# Editing a nanobody against the thioesterase THEM4

The target is acyl-coenzyme A thioesterase THEM4 from Mycobacteriales.

Target sequence: MAETLRDDGVVFSELSCPRKDEGGRNVAHGGWTAGVLDELVGHTLLLRGEFAVTGTLTVVFHKPVPVEVPLIAETHVLRREGRRVFVSAELRLAETRTILASAEATMVKRPEDHFDRHDKWLAEELKRPAD

Starting nanobody, numbered sequentially along the chain: QVQLVESGGGLVQPGGSLRLSCVASGFSSSNTFDNWFRQAPGKEREFVAGVFSSDGRLYYADSVKGRFTVSRDDAKNTVYLQMNSLKPEDTGVYYCKRIRASTGASLWGQGTQVTVSS

Predicted structure:
Amino acid sequence: MAETLRDDGVVFSELSCPRKDEGGRNVAHGGWTAGVLDELVGHTLLLRGEFAVTGTLTVVFHKPVPVEVPLIAETHVLRREGRRVFVSAELRLAETRTILASAEATMVKRPEDHFDRHDKWLAEELKRPAD
Amino acid sequence: QVQLVESGGGLVQPGGSLRLSCVASGFSSSNTFDNWFRQAPGKEREFVAGVFSSDGRLYYADSVKGRFTVSRDDAKNTVYLQMNSLKPEDTGVYYCKRIRASTGASLWGQGTQVTVSS
């Protein structure tokens, strides 16, 4: 299944929640829903050749997300302010287009050494004596 | 030496096919986004197709969906773009880009020319 970057900049995706990610009976775990929305927000920038990490992610659960039912997602950039990129995402039933969940994210563009800095910080942090 | 090298471009008639290759050196395919972009004269570089190593998810620009296929050969550290049913509007310089999702480290290739003309 291939996903589409439209000429208007909207990223369109087709997906479904697998049974293994069930939380309540026939309903996706909220963590799966949030994780998918975060991933799709990040992909929106990567498809444009930009690397950014999530600064904030706000998820609104409007209706239960069913497992093993066709879903669609749409993401797009709302605006840019310096290194911050604001991205919106919606998750819907494919057949009816009913909104099930939505997200807004602030993505922060980072230099290539971002995770090198994290690795260095963590190594030093783990050397600290316990109190 | 760390680089991406595209090849396979050329002159082809409308309706024809080409297969582009992007060979990476010194930059493994582990946890990467491998993308193809193109740039026509006087236009901005635009996304064409891409593949994510983490889940194999494929992305295509609407203008090429159904005609182009992106794929990877990790043993050869190579990304391919199979272009079928080529149109004059597909003309441009095609670039590959690899981004390591875990670090943001990235490279562009130097590009390969594709010209679709009768």

Nothing here is measured; all structures and effects on binding are computed predictions.

## Round 1: Phe52Asn and Asp55Leu

Both edits lie in the binder's CDR2 loop, where Phe52 rests against target His43 and Leu46, and Asp55 sits near the similarly charged target Glu39. The variant is predicted to be less able to bind than the parent sequence, the best design so far, and is dropped. It has no reliable modelled pose. Losing the aromatic contact may outweigh any relief of repulsion, but the two effects cannot be separated.

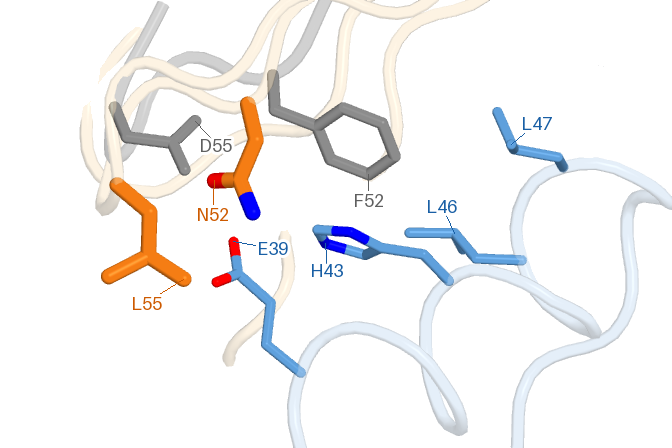
Phe52Asn and Asp55Leu beside target Glu39, His43, Leu46 and Leu47, with old side chains gray, new ones orange and target residues blue. These views use one predicted model apiece and draw its polar contacts as dashes; some don't hold up in repeat predictions, and the text doesn't count them.

## Round 2: Gly104Ser

Gly104, in the binder's CDR3, only grazes target Phe51 and Glu112. If tested, Gly104Ser is expected to fall behind the parent sequence, so glycine stays. The variant's placement is uncertain; the loop may need glycine's flexibility or small size.

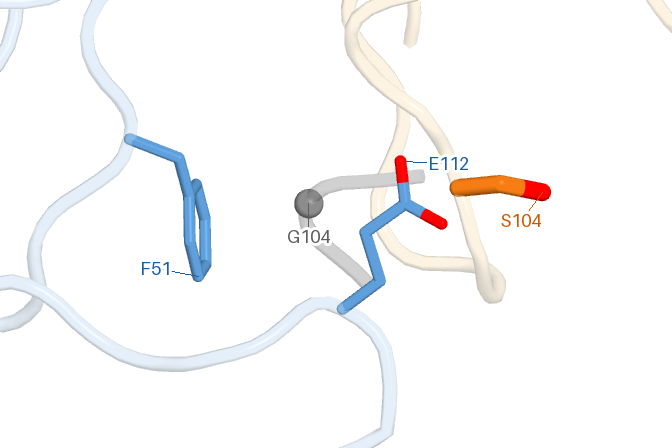
Gly104Ser, overlaid on the parent pose, near target Phe51 and Glu112.

## Round 3: Phe33Trp

This edit enlarges a CDR1 ring that lies against target Leu46. Judged against the parent sequence, the variant's predicted hold is looser, and it is set aside. No dependable pose emerges. The larger ring may fit poorly among its present neighbors.

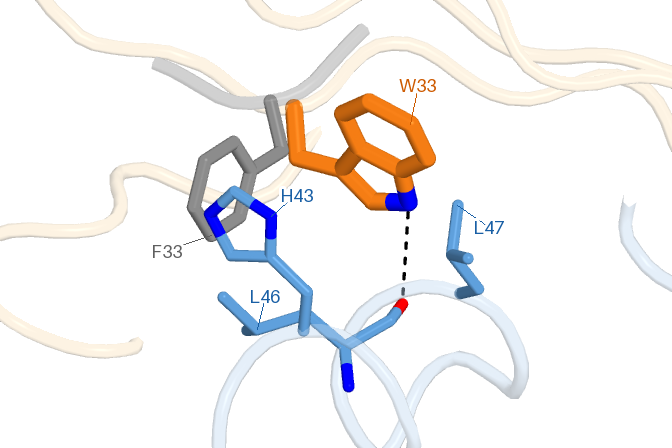
Phe33Trp beside target His43, Leu46 and Leu47.

## Round 4: Phe33Arg, Asp55Ile, Leu58Val and Tyr59Phe

Binder Phe33 contacts target Leu46, Asp55 lies near target Glu39, and Leu58 touches target Ala2 while pairing its backbone with target Glu3. Binder Tyr59, in CDR2, nestles among target Glu3, Val11, His43 and Leu47, hydrogen bonding to Glu3 and His43.

The computed interface is likely worse than that of the parent sequence, and no edit is kept. The new contacts are uncertain. Putting charge beside a leucine and removing the tyrosine hydroxyl are both plausible costs, though neither is isolated.

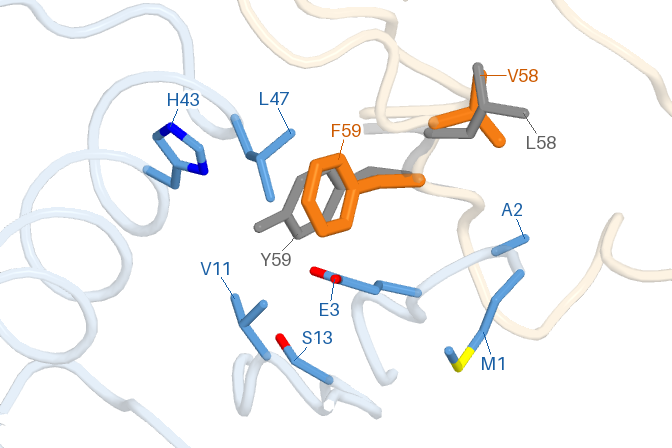
Tyr59Phe and Leu58Val, overlaid on the parent pose, near target Ala2, Glu3, Val11, His43 and Leu47.

## Round 5: Ala101Leu

Ala101, in CDR3, makes only marginal contact with target Phe51. The predicted effect of Ala101Leu is favorable for binding, and the variant becomes the parent sequence.

Leu101 reaches target Leu46, probably covering hydrophobic helix surface that alanine is too short to bury. Elsewhere, binder Asp55 is no longer close to target Glu39, which may also help, while binder Thr103 loses its packing against target Phe115.

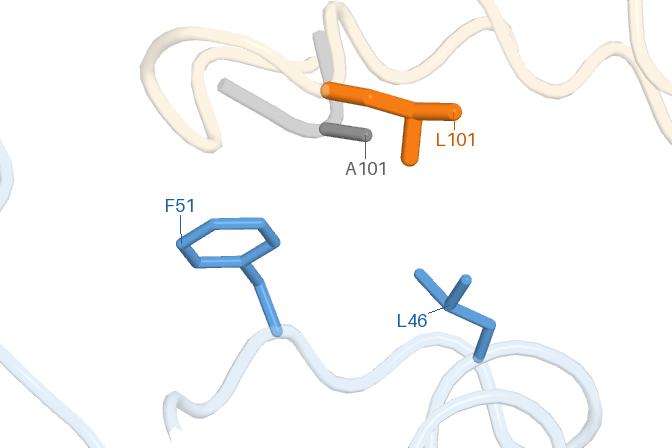
Ala101Leu beside target Leu46 and Phe51.

## Round 6: Arg57Lys

Arg57, in CDR2, forms salt bridges with target Glu3 and Glu39 and lies against Glu3 and His43. The edit is predicted to leave the nanobody less able to bind, and the parent sequence stands.

Lys57 keeps only the bridge to target Glu39, and binder Tyr59 loses its packing with target Val11. In this setting, arginine's broad charged group seems to span the two acids better than lysine's single amine.

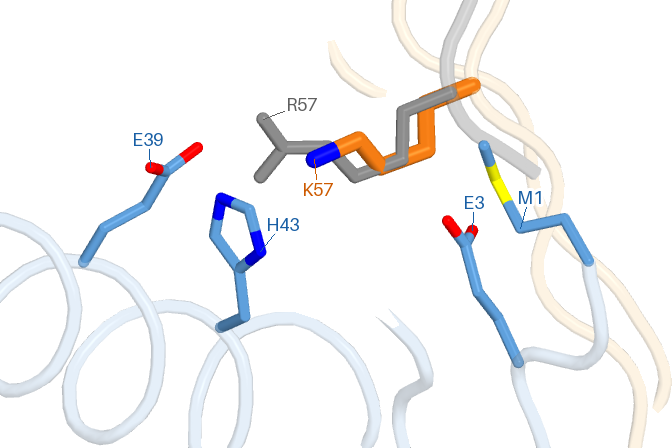
Arg57Lys with target Met1, Glu3, Glu39 and His43.

## Round 7: Ser30Arg

Ser30, in CDR1, has no persistent contact with the target. In a test, Ser30Arg would be expected to come out level with the parent sequence, and it is not adopted. Arginine finds no lasting partner either, suggesting that the position lies outside the interface.

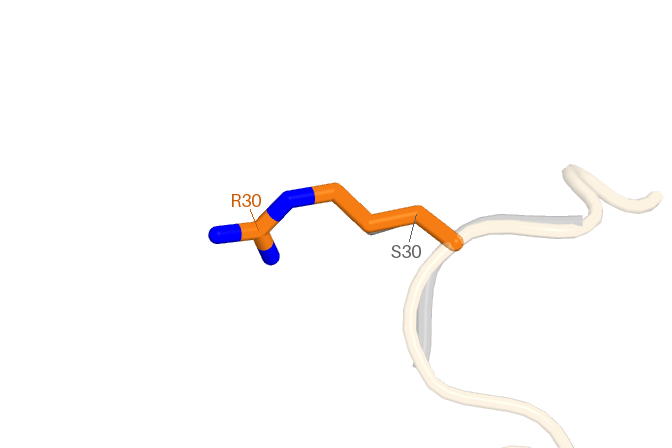
Ser30Arg, with no target residue near enough to draw.

## Round 8: Ile99Tyr

In the current parent sequence, CDR3 residue Ile99 lightly brushes target Leu46 and Phe51. By comparison, the variant's modelled hold is looser, so isoleucine remains. The variant cannot be placed reliably, but a bulky tyrosine ring may crowd this spot.

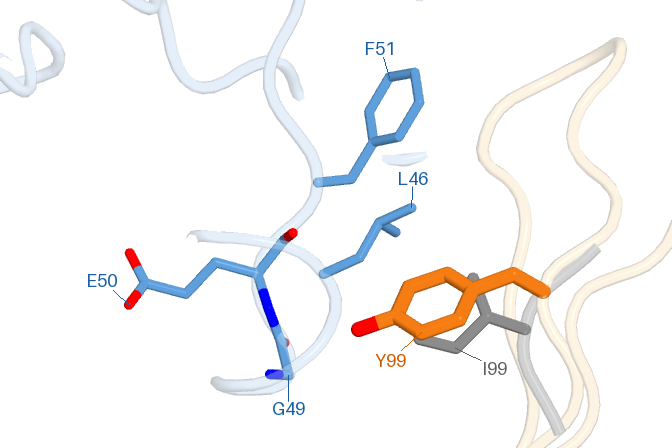
Ile99Tyr near target Leu46, Gly49, Glu50 and Phe51.

## Round 9: Phe33Tyr, Leu58Val, Tyr59Asp and Ser102Val

Binder Phe33 now contacts target Leu46 and Leu47, while Leu58 and Ser102 skim target Glu3 and Phe115, respectively. Binder Tyr59 occupies its site by target Val11 and Leu47, hydrogen bonding to His43.

The predicted interface is far worse than that of the parent sequence, and the edits are discarded. No trustworthy pose is available. Tyr59Asp is a suspect, since it removes a ring and puts an acid near target Glu3, but the other edits may contribute.

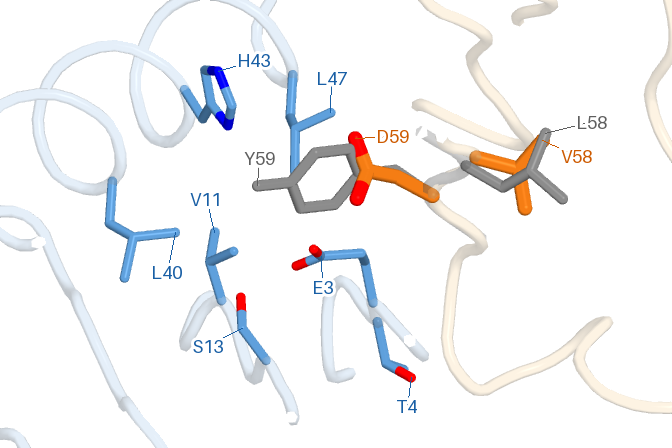
Tyr59Asp and Leu58Val, overlaid on the parent pose, near target Glu3, Val11, His43 and Leu47.

## Round 10: Phe52Leu, Leu58Ile, Tyr59Trp and Ser102Arg

Binder Phe52 and Tyr59 both press on the target helix around His43, whereas binder Leu58 and Ser102 make only slight contacts. The computed effect is unfavorable for binding, and the parent sequence is retained.

Leu52 has no stable contact. Trp59 lies against target Glu3, His43 and Leu47 and hydrogen bonds to Glu3, but lacks tyrosine's Val11 contact and His43 bond. Binder Ile58 and Arg102 stay peripheral, and Asn35 gains a hydrogen bond to the backbone of target Leu46. The losses may outweigh the gains, with no single edit clearly responsible.

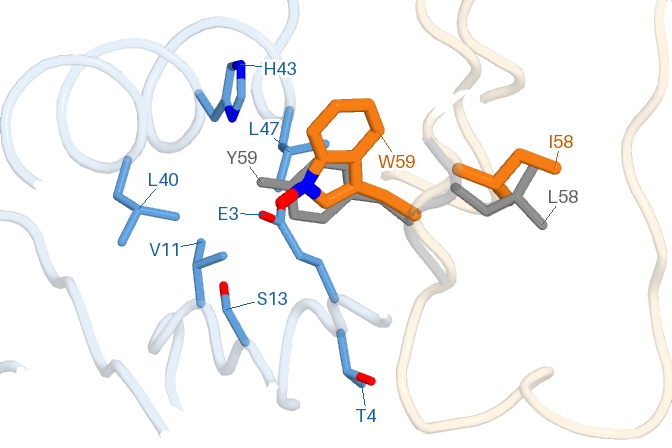
Tyr59Trp and Leu58Ile near target Glu3, Val11, His43 and Leu47.

## Round 11: Tyr59Gln and Leu101Phe

Binder Tyr59 contacts target Glu3, Val11, His43 and Leu47, and binder Leu101 leans on target Leu46. The variant is predicted to be far less able to bind than the parent sequence and is dropped. Its contacts are unresolved; the missing ring at 59, extra bulk at 101, or both could be the cause.

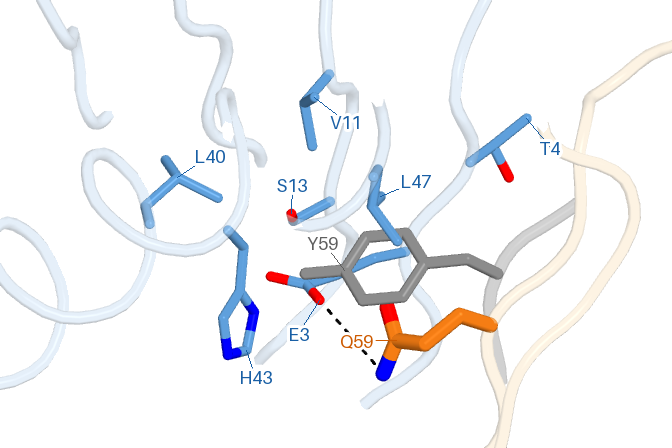
Tyr59Gln near target Glu3, Val11, His43 and Leu47.

## Round 12: Thr103Ser

Thr103, in CDR3, sits at the edge of target Phe51, Glu112 and Phe115. If tested, Thr103Ser is expected to match the parent sequence, which stays unchanged. Serine makes the same faint contacts, so threonine's methyl group appears to add little.

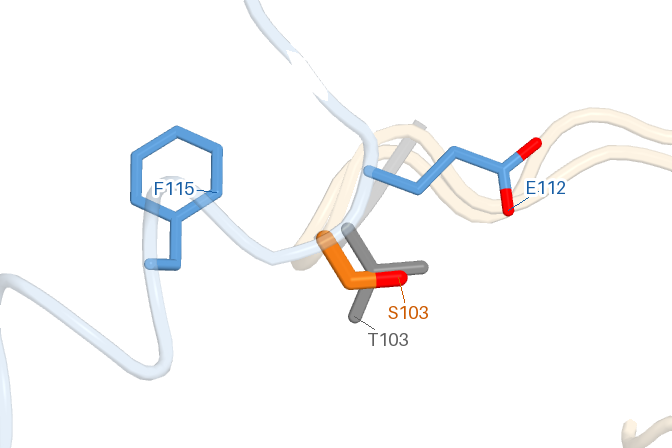
Thr103Ser near target Glu112 and Phe115.

## Round 13: Phe33Trp, Leu58Lys, Tyr59Trp and Thr103Asp

Binder Phe33 rests on target Leu46 and Leu47, and Tyr59 on target Glu3, Val11, His43 and Leu47; binder Leu58 and Thr103 are marginal. Judged against the parent sequence, the predicted hold is firmer, and all four edits are carried forward.

Trp33 keeps both leucine contacts and hydrogen bonds to the backbone of target Leu46. Trp59 gives up the hydrogen bond to target His43 but extends to target Thr4 and Leu40. Binder Lys58 and Asp103 make little contact, while Ile99 settles against target Phe51.

Broader aromatic packing is a plausible reason. However, Phe33Trp loses alone in round 3 and Tyr59Trp belongs to a losing set in round 10, so any benefit seems to depend on the surrounding sequence.

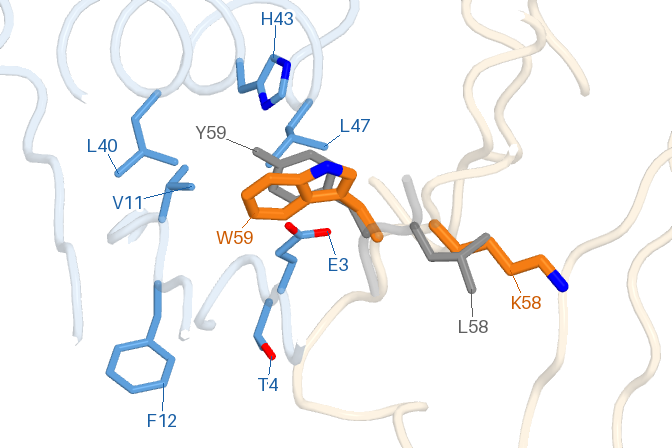
Tyr59Trp and Leu58Lys near target Glu3, Thr4, Val11, Leu40, His43 and Leu47.

## Round 14: Phe52Glu

This edit replaces the CDR2 ring lying on target His43 and Leu46 with an acid. The computed interface is likely better than that of the parent sequence, and Glu52 is kept.

Glu52 hydrogen bonds to target His43, although it approaches the negative charge of target Glu39. Binder Trp33 gains contact with target His43, Asn35 bonds to the backbone of target Leu46, and Trp59 loses target Thr4. Trp33 may take over some of the old ring's packing, leaving position 52 free to be polar; the earlier Asn52 and Leu52 variants lack this tryptophan.

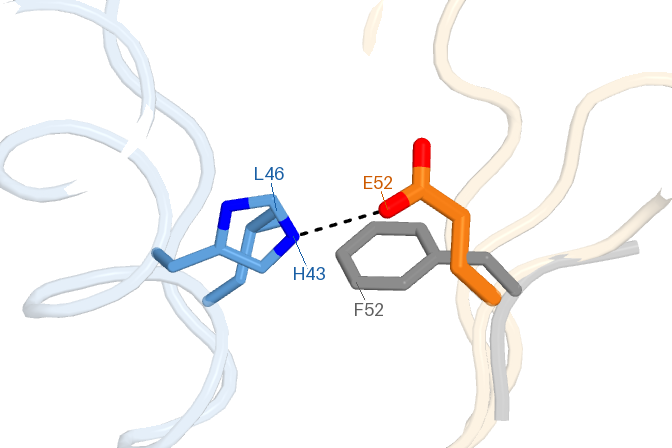
Phe52Glu beside target His43 and Leu46.

## Round 15: Arg57Lys and Lys58Asn

Binder Arg57 bridges target Glu3 and Glu39, while Lys58 scarcely reaches target Glu3. The predicted effect is favorable for binding, and both edits enter the parent sequence.

Lys57 lies along target Glu3, forms a salt bridge with it and hydrogen bonds to the backbone of target Glu14. Asn58 remains peripheral. In the binder framework, Lys65 gains contact with target Ala2, and Asp62 trades packing on target Thr4 for a bond to the backbone of target Asp7, despite their like charges. Lysine finds different partners than in round 6, which may explain the different outcome, but Asn58 or the intervening edits could also be responsible.

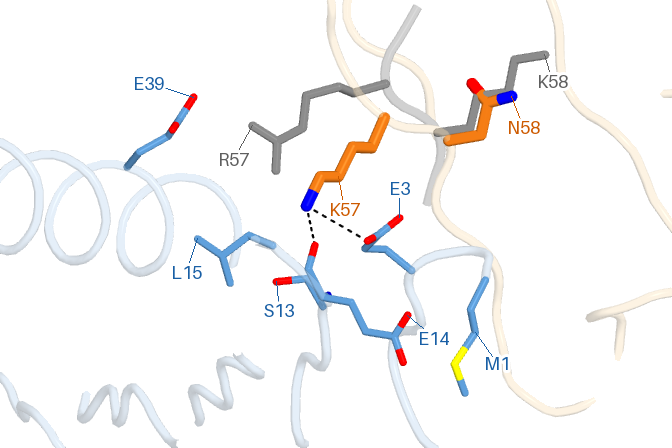
Arg57Lys and Lys58Asn near target Glu3, Ser13, Glu14 and Glu39.

## Round 16: Asn35Asp and Arg100Ser

Asn35, in CDR1, hydrogen bonds to the backbone of target Leu46, and Arg100, in CDR3, grazes target Phe51. The variant is predicted to be far less able to bind, and the parent sequence stands. No reliable pose is found. Aspartate lacks asparagine's amide donor and probably cannot satisfy a backbone carbonyl, although losing Arg100 may also matter.

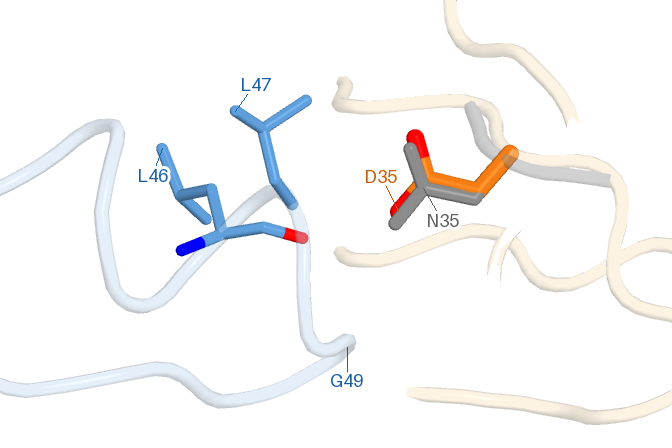
Asn35Asp, overlaid on the parent pose, near target Leu46, Leu47 and Gly49.

## The final design and what the target favors

The best design is the round 15 variant, predicted to bind far better than the start. It carries Phe33Trp, Phe52Glu, Arg57Lys, Leu58Asn, Tyr59Trp, Ala101Leu and Thr103Asp.

Final sequence: QVQLVESGGGLVQPGGSLRLSCVASGFSSSNTWDNWFRQAPGKEREFVAGVESSDGKNWYADSVKGRFTVSRDDAKNTVYLQMNSLKPEDTGVYYCKRIRLSDGASLWGQGTQVTVSS

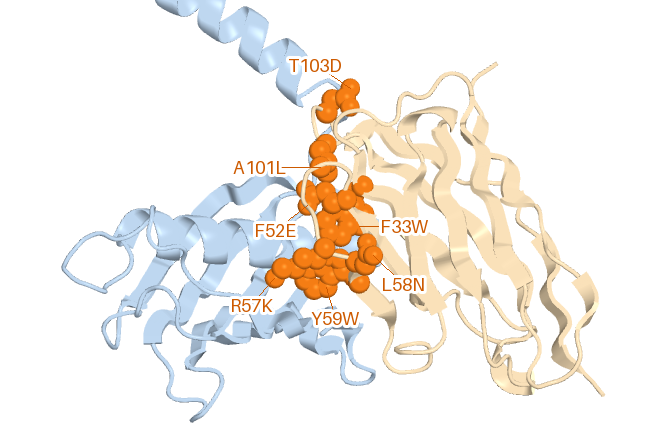
The final complex, with the target pale blue, the binder pale orange and side chains that differ from the start as orange spheres.

The predictions favor hydrophobic cover for the target helix at His43, Leu46 and Leu47. Binder Trp33 and Trp59 supply large rings, Ile99 and Leu101 add aliphatic contact, and framework Phe37 and Phe47 meet target Arg48 and Leu47, respectively.

They also favor hydrogen bonds to the target backbone: from binder Asn35 and Lys97 to target Leu46 and Gly49, and from binder Tyr60, Asp62 and Lys65 to the target's N-terminal segment. A positive side chain at binder position 57 suits target Glu3, with the choice of lysine or arginine depending on context. Glutamate is favored at 52 alongside Trp33, although its bond to target His43 is absent from the final model, so its contacts do not fully explain why.

The predictions argue against tyrosine at binder position 99 and serine at 104, while the edits at 30 and, in isolation, 103 make little difference. The largest predicted losses come from combined edits that remove the aromatic ring at 59 or the amide donor at 35, so both features are best preserved.